The target is the phosphocarrier protein HPr from Enterococcus faecalis.

Target sequence: MEKKEFHIVAETGIHARPATLLVQTASKFNSDINLEYKGKSVNLKSIMGVMSLGVGQGSDVTITVDGADEAEGMAAIVETLQKEGLAE

Starting minibinder sequence: SEVKKILRIARKIAKYPDEDIMEARKRAVKKSKNPKKTNILLAFIEILGYAIENGEKFSEEDEKFLEKNSKILLKAAKEHLKAVEKYKKEKNQ

The predicted pose of the binder on its target:
């Protein structure tokens, strides 16, 4: 299991277009991928899940990737978060 | 069906510039009695539109959510399209 904490820096938080890219990135991998915020955990492969958390600027979130491709999955998610300016 | 109408509207919304869509949503959220719920519903509709435009699949969870909440999502989609159209019109004055 890969587990990392991220600090959300995007001014609007996780908004629709970057959220689409993040969800699509996560969907490429077979691992179970979850996003946790304020004690709630959702499937990062689900648009509704991600948007339901209401992650805003300055939030700290935890992402877990658990499965055979967990290392590749986490690396791709980190890249997407940085590339889209969502997290540092 | 309501789902087909939602997807048609979402595709129309996705053809607008992202800045127009984002501003329309910000305004709708500010006016809403339940800003968090409004933001989630409109963002979901926007993401559906982007996914359709890109030929991408929806997760099983998203398909279930769309089906279970089709009436409220259809209402939200219609209102969002009107809001995006209104903002675009104002910007062109």
């Amino acid at each position: 299991m890969e587990k990392k904490e991220f600090h959300i820096v995007a001014e609007t938080g996780i908004h629709a277009r970057p959220a689409t890219l993040l969800v699509q990135t996560a969907s490429k991998f077979n691992s179970d991928i979850n996003l946790e915020y304020k004690g709630k955990s959702v499937n990062l492969k689900s648009i509704m899940g991600v948007m339901s958390l209401g992650v805003g600027q300055g939030s700290d979130v935890t992402i877990t990737v658990d499965g055979a491709d967990e290392a590749e999955g986490m690396a791709a998610i980190v890249e997407t978060l940085q590339k889209e300016g969502l997290a540092e | 069906s309501e789902v087909k109408k939602i997807l048609r509207i979402a595709r129309k919304i996705a053809k607008y510039p992202d800045e127009d869509i984002m501003e329309a949503r910000k305004r709708a959220v500010k006016k809403s009695k339940n800003p968090k719920k409004t933001n989630i519903l409109l963002a979901f509709i926007e993401i559906l539109g982007y996914a359709i435009e890109n030929g991408e699949k929806f997760s099983e969870e998203d398909e279930k959510f769309l089906e279970k909440n089709s009436k409220i999502l259809l209402k939200a989609a219609k209102e969002h399209l009107k809001a995006v159209e209104k903002y675009k019109k104002e910007k062109n004055q």

All structures and binding effects described here come from computation, not from measurement.

With Glu61Thr in place in its fourth helix, the binder is predicted to do as poorly as the starting design, which serves as the reference until a variant improves on it. The change replaces a negative charge with a short, neutral side chain. Neither design adopts a reliable position on HPr, so there are no contacts to compare.

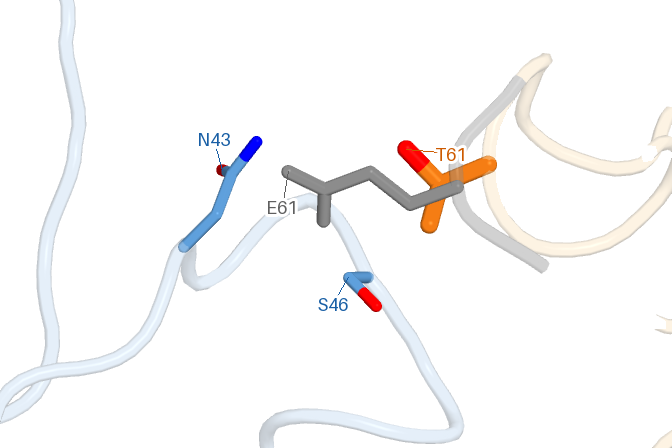
Glu61Thr is shown with target Asn43 and Ser46, with the old side chain in gray, the new one in orange and the target residues in blue. Dashes in these pictures mark polar contacts in a single prediction; some don't hold up in repeat predictions, and the text doesn't count them.

Predicted binding strength for the Glu61His variant seems level with the reference. An imidazole ring at this position leaves the placement of the binder as uncertain as threonine does, which suggests that removing this charge is not enough.

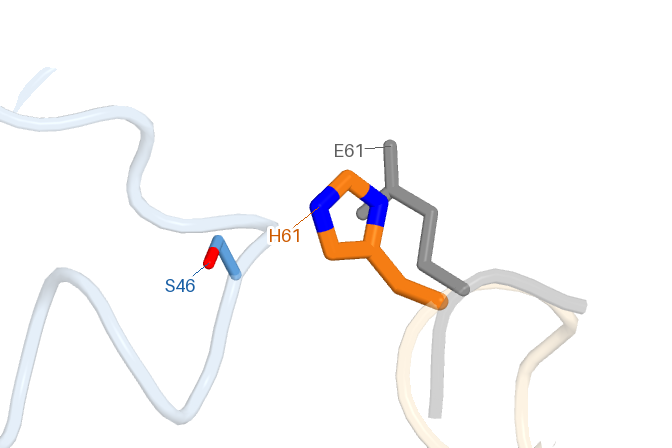
Glu61His is shown with target Ser46, with the old binder laid onto the new pose.

Modelled binding with Tyr50Ser holds at the same poor level. This change in the binder's third helix keeps a hydroxyl group but removes the aromatic ring. The complex is poorly defined with either residue, and Tyr50 stays.

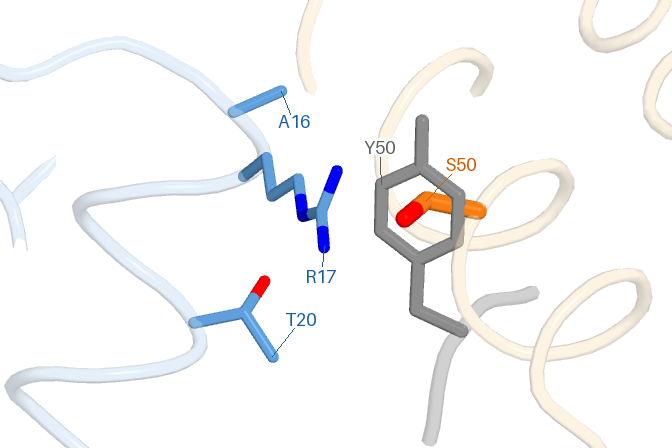
Tyr50Ser is shown with target Ala16, Arg17 and Thr20.

On this prediction, Asp18Glu would make binding no different. The change, in the binder's second helix, preserves the negative charge and extends it by one methylene group. The extra reach yields no dependable binding arrangement, and the reference stands.

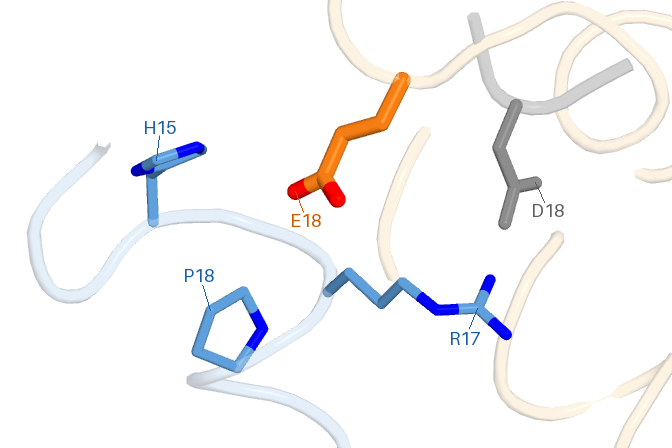
Asp18Glu is shown with target His15, Arg17 and Pro18.

Our model estimates that Phe44Ile does not change binding. This third-helix position of the binder remains hydrophobic, with a branched side chain in place of a flat ring. No contacts can be trusted for either form, and the change is dropped.

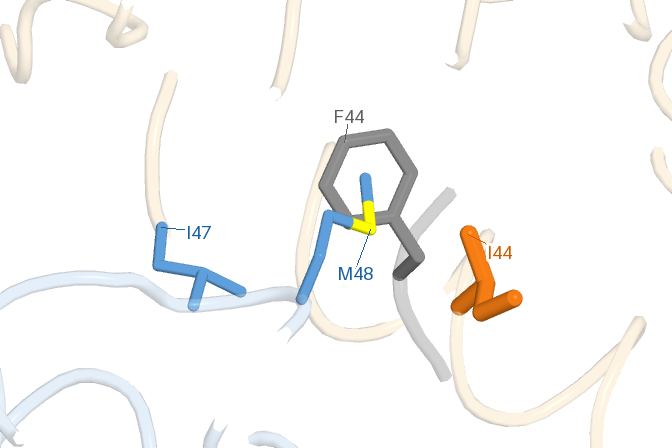
Phe44Ile is shown with target Ile47 and Met48.

With Asp18Tyr and Asp62Met in place, the binder is predicted to roughly match the reference. Carboxylates in its second and fourth helices give way to larger, uncharged side chains. The added nonpolar surface does not settle the binder on HPr, and both aspartates are retained.

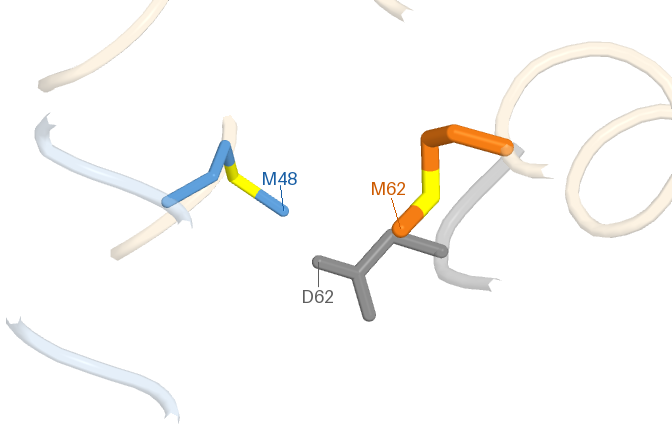
Asp62Met is shown with target Met48, with the old binder laid onto the new pose.

Computed binding strength for the variant carrying Lys36Phe and Ile47Thr seems as low as for the reference. Both changes lie in the binder's third helix. One trades a positive charge for an aromatic ring, and the other gives a smaller, more polar side chain that still branches next to the backbone. Docking remains uncertain, and neither is kept.

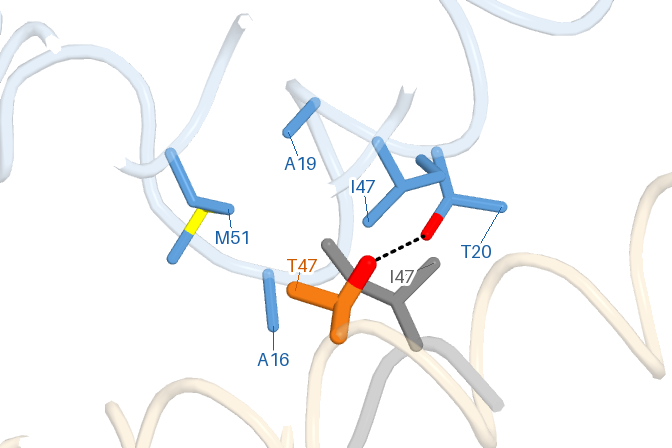
The binder's Ile47Thr change is shown with target Ala16, Ala19, Thr20, Ile47 and Met51.

Predicted binding with Phe44Met stays poor. Methionine is flexible and can adapt to surfaces that a rigid ring cannot, but like isoleucine at this binder position it produces no well-defined complex. The reference is unchanged.

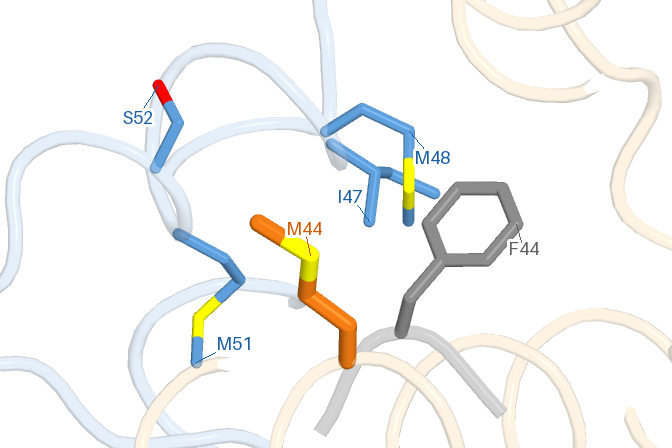
Phe44Met is shown with target Ile47, Met48, Met51 and Ser52.

On this prediction, Glu46Phe and Glu56Phe together would leave binding as weak as before. They replace two negative charges with aromatic rings, one in the binder's third helix and one in the loop that follows. The binder still lacks a credible orientation on HPr, and the pair is set aside.

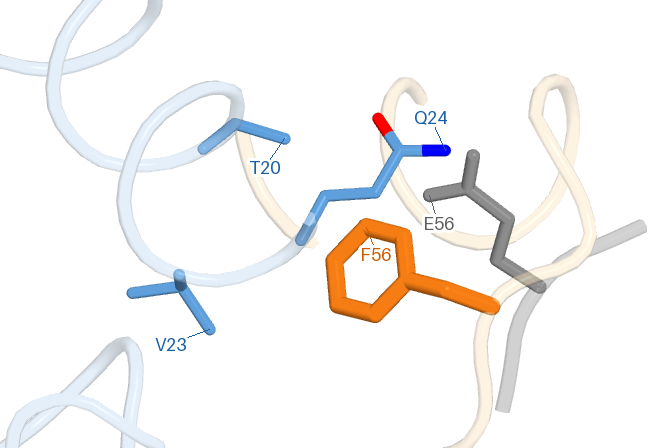
Glu56Phe is shown with target Thr20, Val23 and Gln24.

Our model estimates that Ile40Ala has no effect on binding. Alanine favors helices and takes up little room, but trimming this side chain in the binder's third helix leaves the interface unresolved. Ile40 stays.

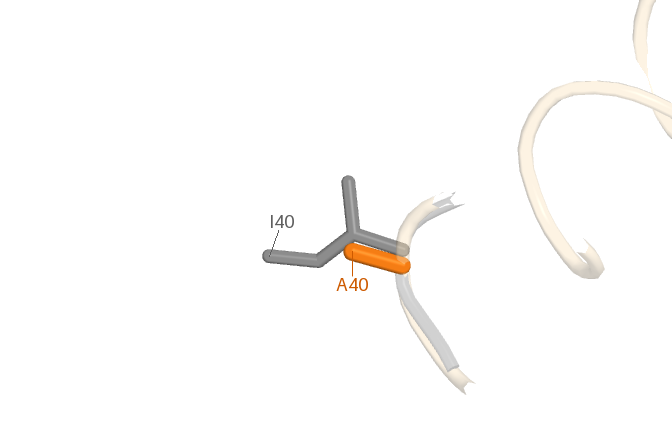
Ile40Ala is shown with the old binder laid onto the new pose and no target residue close enough to be drawn.

With Phe44Leu in place, the binder is expected to match the poor performance of the reference. Leucine, methionine and isoleucine all fail to fix its position on HPr, so the shape of this hydrophobic side chain is probably not the only obstacle. Phe44 is retained.

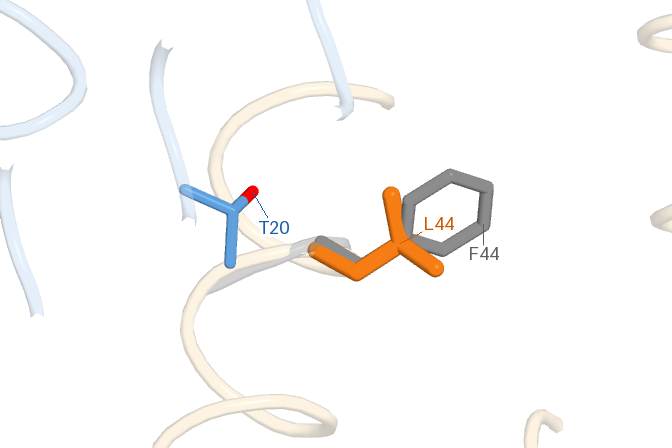
Phe44Leu is shown with target Thr20, with the old binder laid onto the new pose.

Modelled binding strength for the variant carrying Glu61Gln and Phe65Leu seems level with the reference. In the binder's fourth helix, an acid becomes an amide and an aromatic side chain becomes a smaller aliphatic one. No reliable contacts emerge, and neither change is carried forward.

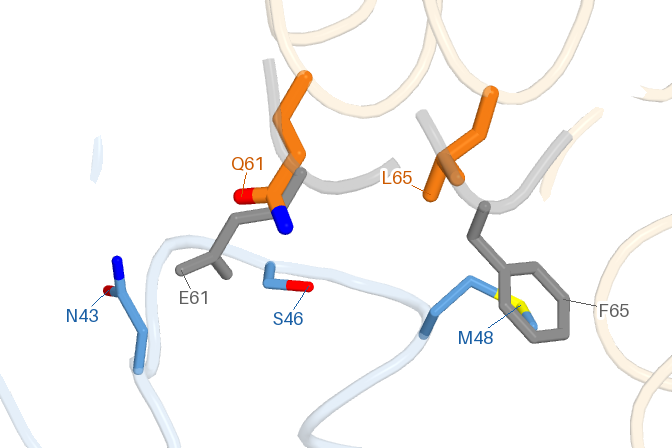
Glu61Gln and Phe65Leu are shown with target Asn43, Ser46 and Met48.

Predicted binding with Ala43Gln and Ile47Ala improves greatly, and this variant becomes the reference. The binder now takes a well-defined position, with both of these third-helix residues against HPr. Binder Gln43 rests against target His15 and Met51 and forms a hydrogen bond to the backbone of target Ala16. Binder Ala47 meets target Ala16, while its backbone makes a hydrogen bond to target Thr20.

Glutamine may supply a polar anchor that alanine cannot, and the small side chain at binder position 47 may let the helix approach closely. The earlier threonine there, tested alongside Lys36Phe, may still be too bulky or may need Gln43 beside it. Neither of the new changes is tested alone, so the gain belongs to the pair.

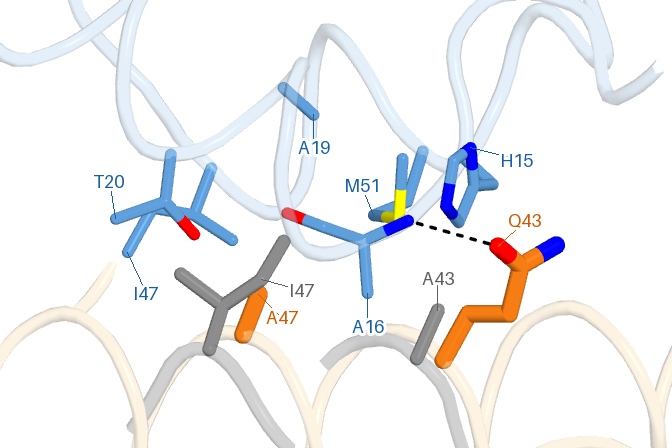
The binder's Ile47Ala and Ala43Gln changes are shown with target His15, Ala16, Ala19, Thr20, Ile47 and Met51.

On this prediction, Glu56Met would make binding slightly stronger. In the loop after the binder's third helix, glutamate touches only target Gln24. Methionine keeps that contact and also reaches target Val23 and Ile47. A flexible, uncharged side chain plausibly suits these hydrophobic residues better than a carboxylate, which is costly to shield from water. The change joins the reference.

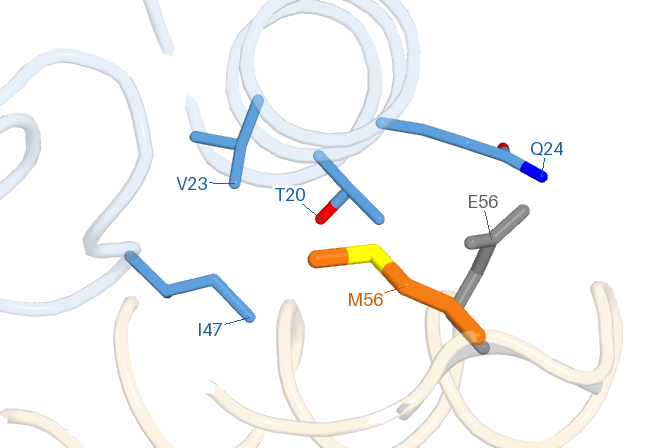
Glu56Met is shown with target Thr20, Val23, Gln24 and Ile47.

Our model estimates that Gln43His diminishes binding. Histidine still lies against target His15 and Met51 and also touches target Ala16, but the hydrogen bond to the Ala16 backbone is lost. The rigid ring probably cannot place a polar atom where the flexible glutamine places its amide, and packing does not appear to compensate. The reference keeps Gln43.

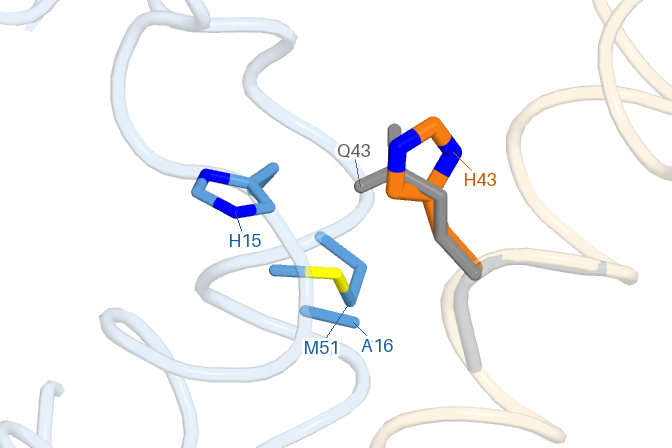
Gln43His is shown with target His15, Ala16 and Met51.

With Asn54Leu in place, the binder is predicted to outperform the reference. Asparagine, near the end of the binder's third helix, forms a hydrogen bond to target Gln24. Leucine gives up that bond and instead sits against target Leu21 and Gln24. Nearby, binder Met56 gains contact with target Thr20 and loses contact with target Ile47. Covering nonpolar surface at Leu21 is likely worth more than a hydrogen bond for which water can compete, although the altered Met56 contacts may also contribute. The change is kept.

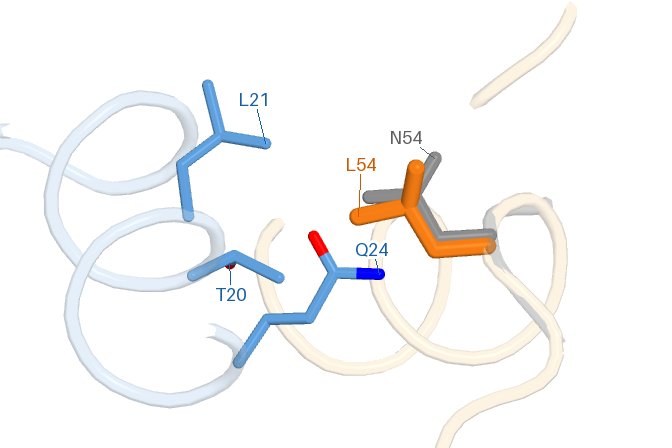
Asn54Leu is shown with target Thr20, Leu21 and Gln24.

The best design overall combines Ala43Gln, Ile47Ala, Asn54Leu and Glu56Met. It is predicted to bind far better than the starting design, and its interface is modelled with confidence.

Final sequence: SEVKKILRIARKIAKYPDEDIMEARKRAVKKSKNPKKTNILLQFIEALGYAIELGMKFSEEDEKFLEKNSKILLKAAKEHLKAVEKYKKEKNQ

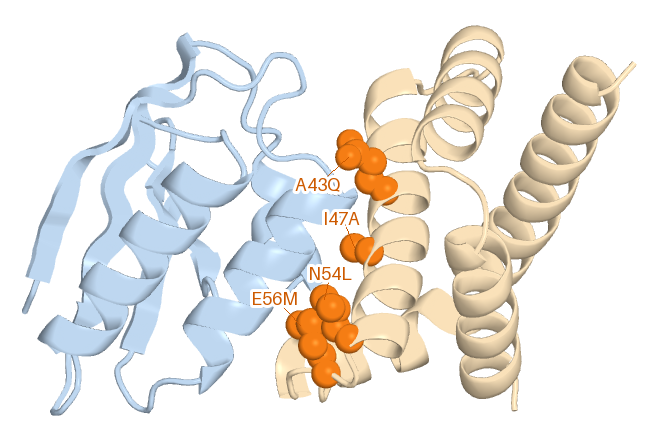
The whole final complex is shown with the target in pale blue, the binder in pale orange and the side chains that differ from the start as orange spheres.

The predictions favor a binder whose third helix lies close against target Ala16 and Thr20, with glutamine at binder position 43 to bond to the Ala16 backbone and a small residue, alanine, at position 47. They also favor nonpolar side chains at the end of that helix and in the next loop, where binder Leu54 covers target Leu21 and Gln24, and binder Met56 covers target Thr20, Val23 and Gln24.

Unchanged residues complete the modelled interface. Among the binder's hydrophobic side chains, Ile40 meets target Met51 and Ser52, while Phe44, Phe58 and Phe65 gather around target Ile47 and Met48. Binder Tyr50 lies across target Ala16, Arg17 and Thr20. Among its acidic residues, Asp18 forms a salt bridge with target Arg17, Glu61 touches target Ser46, and Asp62 makes hydrogen bonds to target Ser46 and the backbone of target Ile47 and Met48. Support for these residues rests on contacts alone: where they are changed, it is in a binder with no reliable placement, so the level outcomes do not show that they are dispensable.

The predictions argue against histidine at binder position 43, the pairing of alanine at 43 with isoleucine at 47, asparagine at 54 and, more mildly, glutamate at 56. They also suggest that adding hydrophobic bulk elsewhere achieves little until positions 43 and 47 fit the target.